# Mutating a nanobody against a DUF5611 protein

The starting design is a 121-residue nanobody, modelled with its three binding loops, the CDRs, resting on a largely helical face of a DUF5611 domain-containing protein from Candidatus Thermoplasmatota.

Target sequence: MRSYSIKRGHKPDLNALIKKYFGAEGDVENGMEFVAEGIGKIHIKKEKNSILIETEPMPGDAGGVEIIKKWNDFLFEATGRTAKERKKLMEKEMTGK

Starting nanobody: EVQLLESGGGLVQPGGSLRLSCAASGFSISIYVMSWVRQAPGKGPEWVSGINVQYGIIYYADSVKGRFTISRDNSKNTLYLQMNSLRAEDTAVYYCAREDEERLGEGFDYRGQGTLVTVSS

Here is the predicted structure of the unmutated complex.
């Protein structure tokens, strides 16, 4: 699973966001697992200041580009960080690898 | 310096198969949306497939869905396109691209020089 920090001062309602974007019900503090059209199986869990996410793509479930746009919108609301900002952080982490 | 180097193009008969490769350097594909964009002579570019490599989220254009398969090998920093059941209308130069996240499916940050695929009997 990969960890995504939540921007300081950002206070997401993750359970509501997951329901809004994916229709899944549950408590992200305990970990959630559900299937999302065009993405596959999603494993998601809230940690103190971050979100752990893992995806398992499913065969034949590819959609249009709008699925990636929807994913970026979800992560923006969940973390408070744009895709560009998240990539900047990941690139900095990778220079240490 | 970012580089994208496509290979694997060639002449093939209708119904045939080809596998394209794109070797990336200067960045890791693992955190980007990578795509294959094709352009036939006198036509605009068409984004035929893309992958958000980090999450494994894939898209295909309707024209290639079921026939083309995008994949990657992060350890080799390489993107692939398996093209099956090729048709004459698939004839084009195929480019590997790193997509601009603000213009997904219609723009890119970088593109390679391309590899020519000709489907002809």
């Amino acid at each position: 699973m990969r960890s995504y920090s939540i921007k300081r001062g950002h206070k997401p309602d993750l359970n509501a966001l997951i329901k809004k974007y994916f229709g899944a019900e549950g408590d992200v503090e305990n970990g959630m697992e559900f299937v999302a059209e065009g993405i596959g199986k999603i494993h998601i869990k809230k940690e103190k200041n971050s979100i752990l996410i893992e995806t398992e793509p499913m065969p034949g479930d590819a959609g249009g580009v709008e699925i990636i746009k929807k994913w970026n919108d979800f992560l923006f609301e969940a973390t408070g960080r744009t895709a560009k900002e998240r990539k900047k952080l990941m690139e900095k982490e990778m220079t240490g690898k | 310096e970012v580089q994208l180097l496509e290979s694997g193009g060639g002449l093939v008969q209708p119904g045939g198969s080809l596998r394209l490769s794109c070797a990336a350097s200067g960045f890791s594909i693992s955190i980007y949306v990578m795509s294959w964009v094709r352009q036939a002579p006198g036509k605009g570019p068409e984004w035929v497939s893309g992958i958000n490599v980090q999450y494994g989220i894939i898209y295909y254009a309707d024209s290639v869905k079921g026939r083309f398969t995008i994949s990657r090998d992060n350890s080799k920093n390489t993107l692939y396109l398996q093209m099956n059941s090729l048709r004459a209308e698939d004839t084009a130069v195929y480019y590997c691209a790193r997509e601009d996240e603000e213009r997904l499916g219609e723009g890119f940050d970088y593109r390679g020089q391309g590899t020519l695929v000709t489907v002809s009997s």

Residues are numbered sequentially along each chain, not by an antibody scheme. Every structure and outcome here is a prediction, and none has been checked by experiment.

In CDR1, I31 and Y32 lie against the target helix carrying K87 and E91. CDR2 stretches from target R2 and Y4 to a hydrophobic patch around target I68 and W71. From CDR3, E101 forms a salt bridge with target K87, while L104 leans on target I68 and K69.

Each round mutates the parent sequence, meaning the best design so far.

## Round 1: I57Y

Problem: What happens when CDR2's I57 becomes tyrosine?

Solution: Predicted binding is much weaker. The isoleucine nestles among target I39, I67, I68 and W71, whereas the mutant cannot be placed reliably. A large ring with a polar tip may fit this hydrophobic patch poorly.

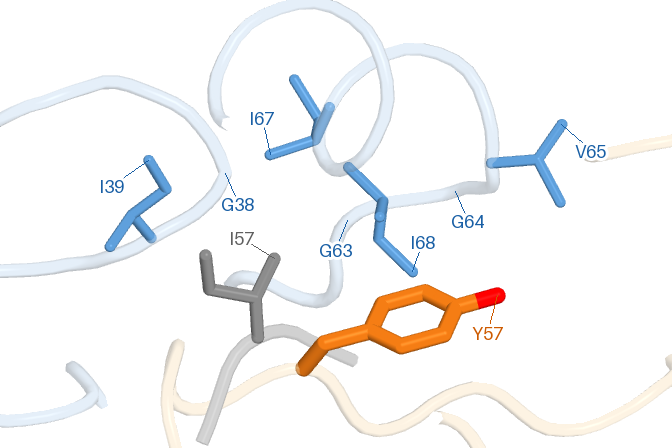
I57Y near target I39, I67 and I68, with the old side chain in gray, the new one in orange and target residues in blue. Dashes in these pictures mark polar contacts in a single prediction; the description keeps to bonds found in a majority of the models.

## Round 2: L104K

Problem: How does lysine compare with leucine at CDR3 position 104?

Solution: L104K ranks far worse. Leucine touches target I68 and K69, and the mutant's position is uncertain. Putting a positive charge beside a hydrophobic residue and another lysine is a plausible cause.

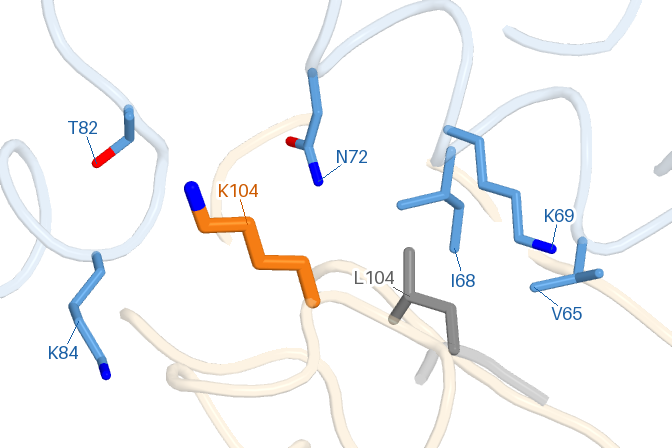
L104K laid onto the earlier design's pose, near target I68, K69 and N72.

## Round 3: I57T

Problem: What does the smaller threonine do at binder position 57?

Solution: Computed binding drops sharply with I57T, and no trustworthy arrangement emerges. Threonine branches like isoleucine but is shorter and polar, so it probably covers the patch around target I68 less well.

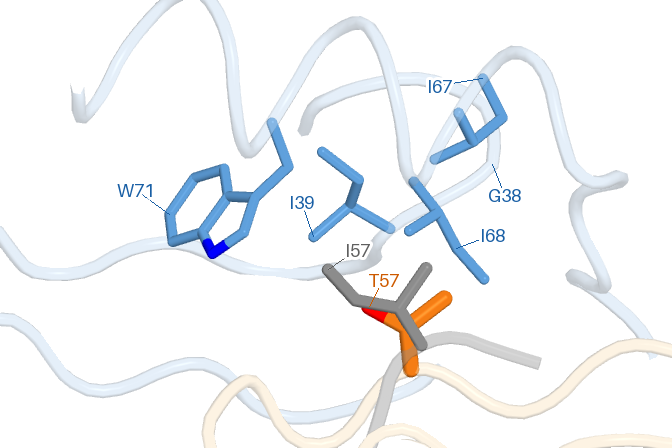
I57T beside target I39, I67, I68 and W71.

## Round 4: I31R and I57Y

Problem: How does I31R in CDR1 combine with I57Y?

Solution: The pair comes out far behind in the prediction, with no dependable structure. The original I31 contacts target K87, M90, E91 and M94. Since I57Y is already very costly alone, this round says little about how arginine suits that surface.

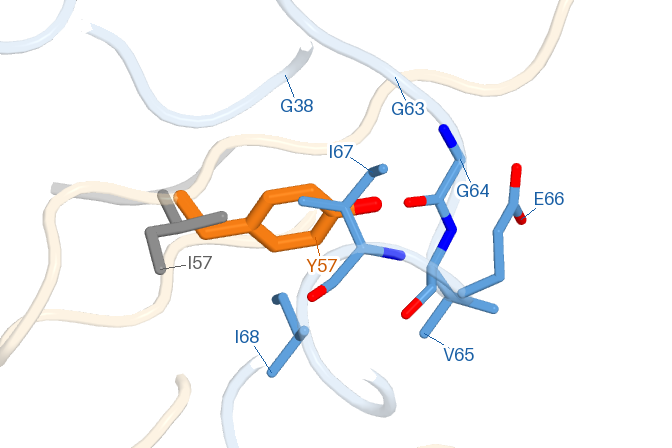
I57Y laid onto the earlier design's pose, near target V65, I67 and I68.

## Round 5: N52L

Problem: What follows from replacing CDR2's N52 with leucine?

Solution: Predicted binding is stronger, and N52L enters the parent sequence. Both side chains touch target I68. They are similar in size, but leucine offers hydrocarbon in place of a polar amide, which likely suits that nonpolar neighbour better.

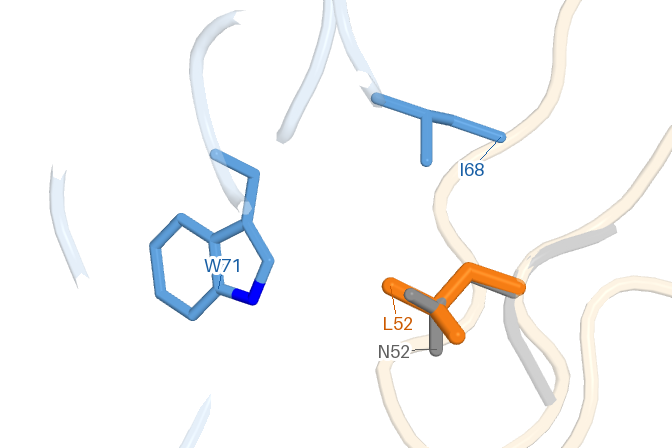
N52L beside target I68 and W71.

## Round 6: G56N

Problem: Does it matter if CDR2's G56 becomes asparagine?

Solution: The ranking hardly moves, so G56N is not kept. Glycine only grazes target P57, while asparagine rests against it. There seems to be room for a side chain, but the added contact brings no clear predicted benefit.

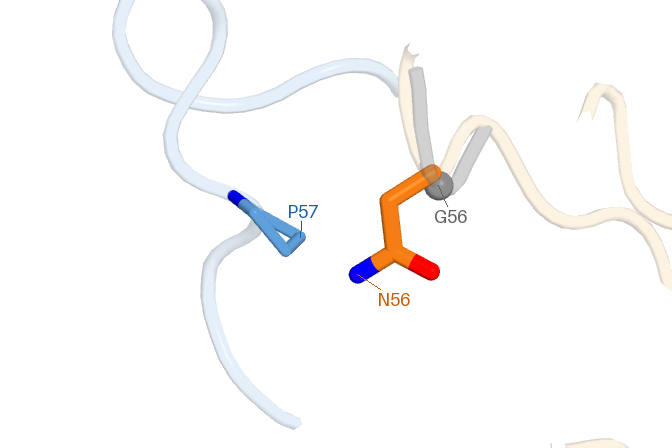
G56N next to target P57.

## Round 7: Q54W and Y59Q

Problem: What is the effect of making Q54W and Y59Q together in CDR2?

Solution: This design is predicted to bind much worse. Tryptophan gives up glutamine's hydrogen bond to target Y4 while extending to E93 and M94. Binder Q59 hydrogen-bonds to the backbone of target G38 and G63, but abandons tyrosine's contacts with G64, V65 and I68.

Elsewhere, the hydrogen bonds from binder Y32 to target E91 and binder Y55 to target Y4 disappear. The new contacts apparently cannot repay these losses, though neither mutation can be singled out.

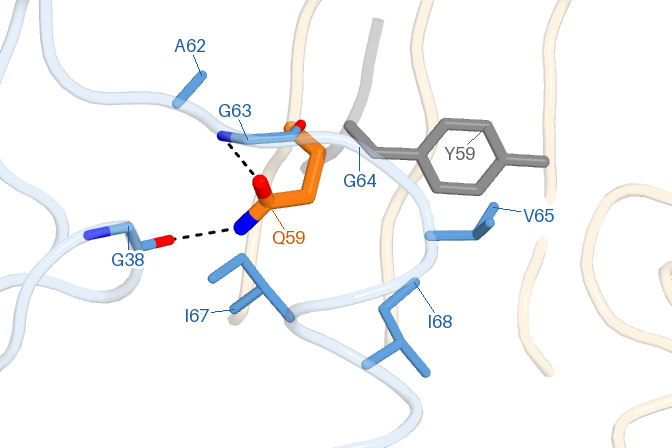
Y59Q among target G38, G63, I67 and I68.

## Round 8: Y59G

Problem: How does the design respond when Y59G removes that CDR2 side chain?

Solution: Computed binding goes down. Tyrosine covers target G64, V65 and I68, a stretch that glycine scarcely reaches. Binder W47 picks up contact with G64 and V65, but binder L52 and I57 both lose I68, suggesting that the ring helps seat the loop.

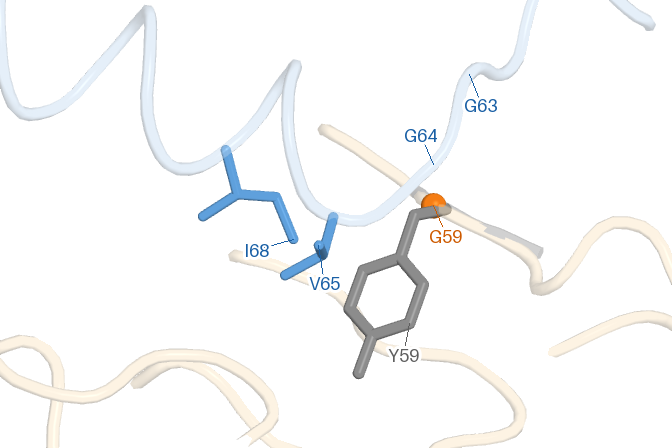
Y59G near target G63, G64, V65 and I68.

## Round 9: Q54M and G105N

Problem: Where do Q54M in CDR2 and G105N in CDR3 leave the design?

Solution: It ranks about level with the parent sequence, which is retained. Methionine keeps glutamine's contacts with target R2 and M90 but lacks the hydrogen bond to Y4. Asparagine settles against target V65, which glycine only brushes, and backbone hydrogen bonds appear elsewhere. These changes may be individually minor or may cancel.

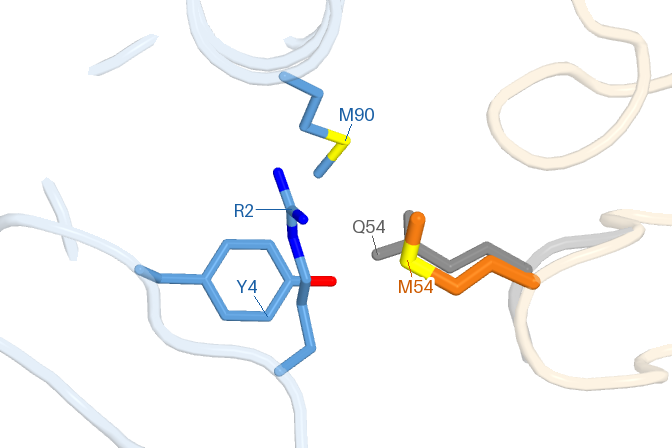
Q54M beside target R2, Y4 and M90.

## Round 10: I31K and L104W

Problem: What comes of pairing I31K in CDR1 with L104W in CDR3?

Solution: Predicted binding falls steeply, and the complex is too uncertain to interpret. The mutations replace aliphatic side chains at separate sites, one by target M90 and M94, the other by I68 and K69. Either or both could be responsible.

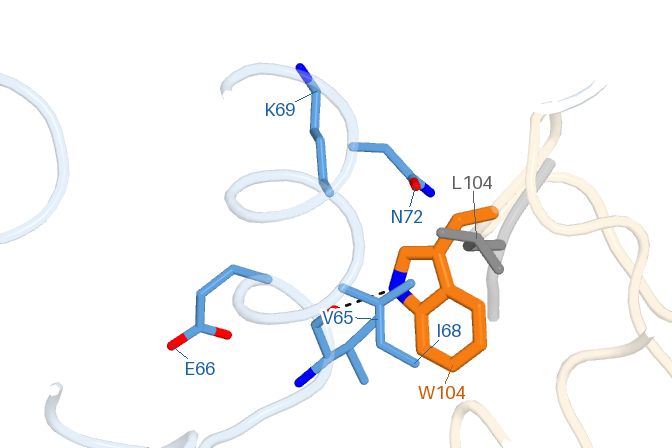
L104W near target V65, I68, K69 and N72.

## Round 11: G56S and Y59F

Problem: How do the CDR2 mutations G56S and Y59F fare together?

Solution: They rank far worse. Serine makes fuller contact with target P57 than glycine does, and phenylalanine retains tyrosine's contacts with G64, V65 and I68, so the local contacts do not explain the drop.

Nearby, binder Y60 loses its backbone hydrogen bond to target G63, binder I58 leaves target A62, and binder L104 trades target K69 for V65. A shift in seating may contribute, but the missing hydroxyl cannot be blamed on this evidence alone.

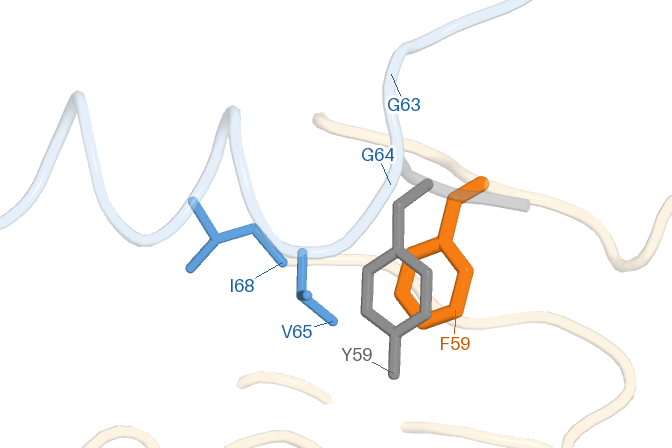
Y59F beside target G63, G64, V65 and I68.

## Round 12: L104Y

Problem: What does tyrosine do in place of CDR3's L104?

Solution: L104Y is predicted to bind worse. It keeps leucine's contact with target I68 but loses K69. Binder V33 and L52 also part from I68, and binder E101 loses its hydrogen bond to target N72. The bulkier ring may be disturbing the surrounding fit.

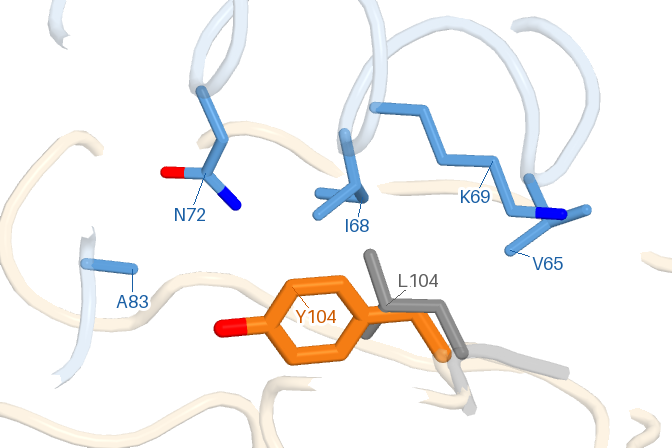
L104Y near target I68, K69 and N72.

## Round 13: I57L and Y59H

Problem: What if CDR2 carries both I57L and Y59H?

Solution: Computed binding is far lower, with no reliable placement. In the parent sequence, I57 meets target I39, I68 and W71, and Y59 covers G64, V65 and I68. Altered branching, a smaller and more polar ring, or both might spoil that fit.

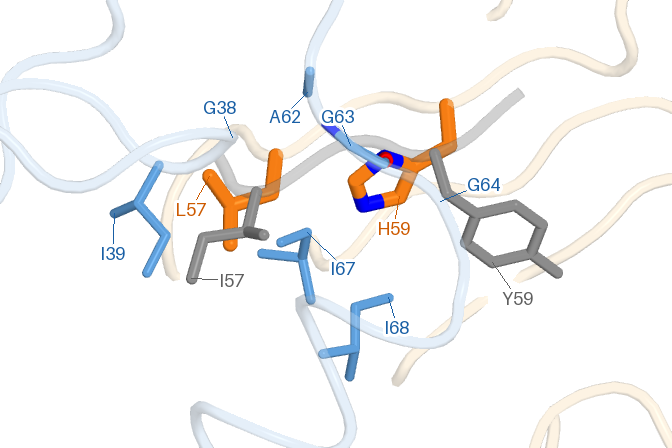
Y59H and I57L near target I39, G64, I67 and I68.

## Round 14: Y59M and E101F

Problem: How does Y59M in CDR2 play out alongside E101F in CDR3?

Solution: The combination lands far behind in the prediction, and its binding geometry is unresolved. Phenylalanine cannot reproduce glutamate's salt bridge to target K87 or its hydrogen bond to N72, and methionine removes the ring over target G64 and V65. Their separate costs are unknown.

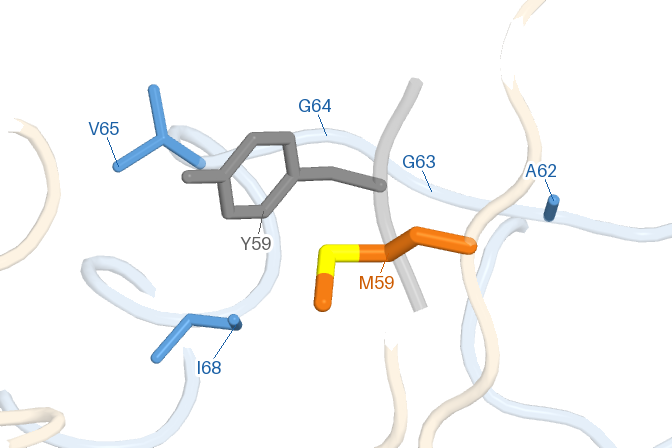
Y59M near target G64, V65 and I68.

## Round 15: Q54I

Problem: What changes when CDR2's Q54 alone becomes isoleucine?

Solution: Predicted binding is essentially unchanged, and Q54I is set aside. Isoleucine still touches target R2 but loses the M90 contact and the hydrogen bond to Y4. Those glutamine interactions therefore look dispensable.

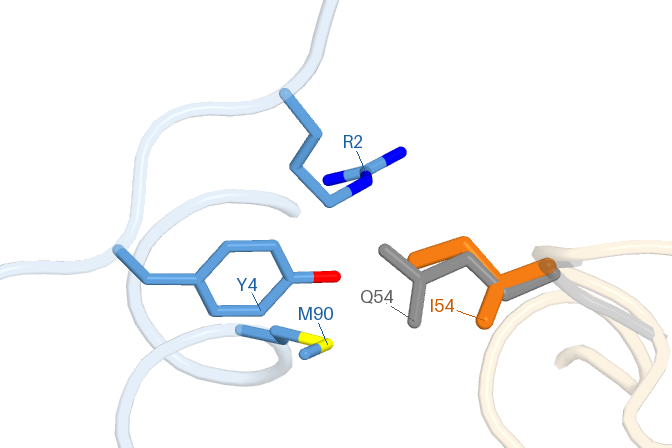
Q54I beside target R2, Y4 and M90.

## Round 16: Q54E and G105E

Problem: What happens with glutamates in CDR2 and CDR3, through Q54E and G105E?

Solution: Computed binding goes up, and both mutations join the parent sequence. Binder E54 gives up glutamine's links to target Y4 and M90 and forms a salt bridge with R2. Binder E105 lies against target V65, which glycine hardly reaches.

Other contacts rearrange: binder I31 gains a backbone hydrogen bond to target K87, for example, while binder Y55 loses one to target T55. Charge pairing with R2 is an appealing explanation, since uncharged isoleucine brings no gain there, but neither glutamate is tested alone.

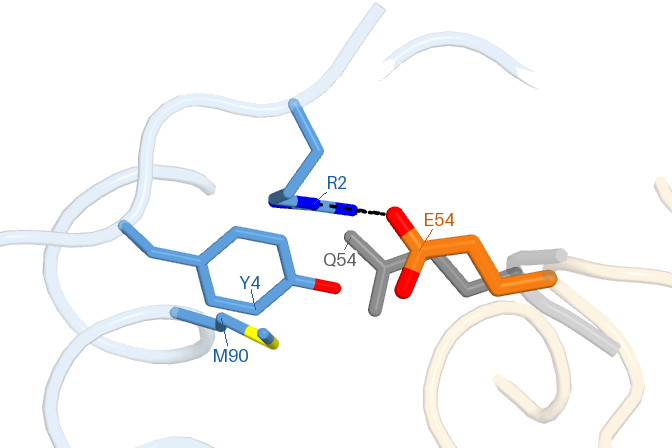
Q54E beside target R2, Y4 and M90.

## Round 17: I31K

Problem: What does I31K in CDR1 do by itself?

Solution: It makes predicted binding much weaker. Isoleucine rests on target K87, M90 and M94, with a backbone hydrogen bond to K87, while lysine retains only the M90 contact. Lost hydrophobic packing and a positive charge near K87 are likely reasons.

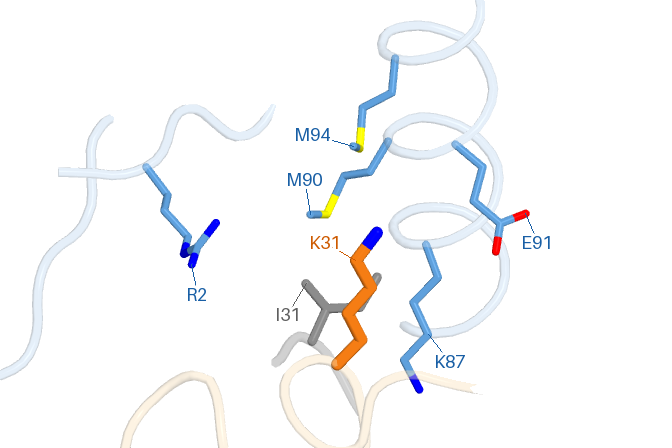
I31K among target K87, M90, E91 and M94.

## Round 18: Y55W

Problem: How does tryptophan compare with CDR2's Y55?

Solution: Y55W ranks about the same and is not carried forward. Like tyrosine, it hydrogen-bonds to target Y4 and touches Y4, T55 and W71. It also reaches the target's R2, I53 and E54, yet this wider footprint earns no clear predicted advantage.

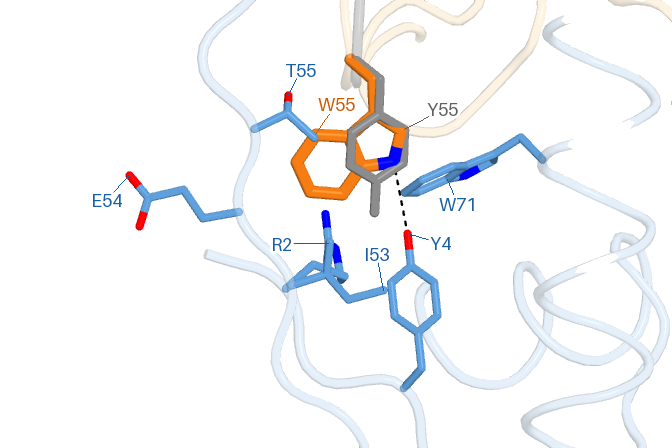
Y55W among target R2, Y4, I53, E54, T55 and W71.

## The final design: N52L, Q54E and G105E

The best design is the one from round 16. It carries N52L, Q54E and G105E, ranks far better than the start, and has a confidently predicted interface.

Final nanobody: EVQLLESGGGLVQPGGSLRLSCAASGFSISIYVMSWVRQAPGKGPEWVSGILVEYGIIYYADSVKGRFTISRDNSKNTLYLQMNSLRAEDTAVYYCAREDEERLEEGFDYRGQGTLVTVSS

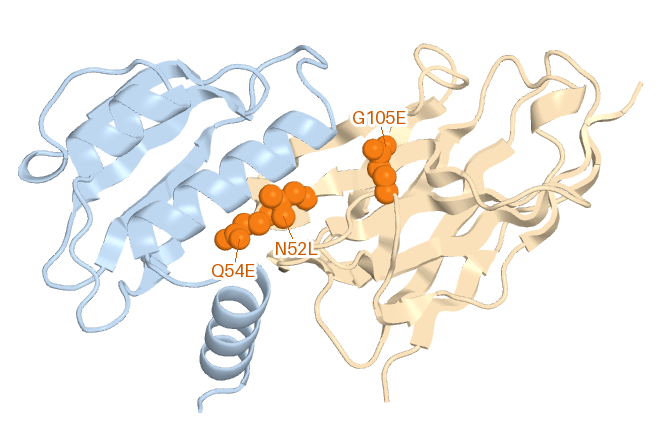
The final complex, with the target in pale blue, the binder in pale orange and the side chains that differ from the start as orange spheres.

## What this target wants from a binder

The predictions favor a closely fitted hydrophobic cluster around target I68, supplied by binder V33, L52, I57, Y59 and L104. Leucine is preferred to asparagine at 52, and no tested variant improves on isoleucine at 57, tyrosine at 59 or leucine at 104. A second hydrophobic contact, against target M90 and M94, favors isoleucine over lysine at binder position 31.

Around that cluster, the favored design pairs acids with the target's basic residues: binder E101 with K87, and binder E54 with R2. The latter shares its credit with binder E105, next to target V65. Binder Y32 hydrogen-bonds to target E91, and either tyrosine or tryptophan at binder position 55 can do so with target Y4.

The predictions argue against lysine at binder positions 31 and 104, tyrosine at 57 and 104, threonine at 57, and glycine at 59. They also give little reward for extra contact alone, as G56N and Y55W show. What they favor is a side chain whose shape and polarity match its patch of the target while leaving its neighbours well seated.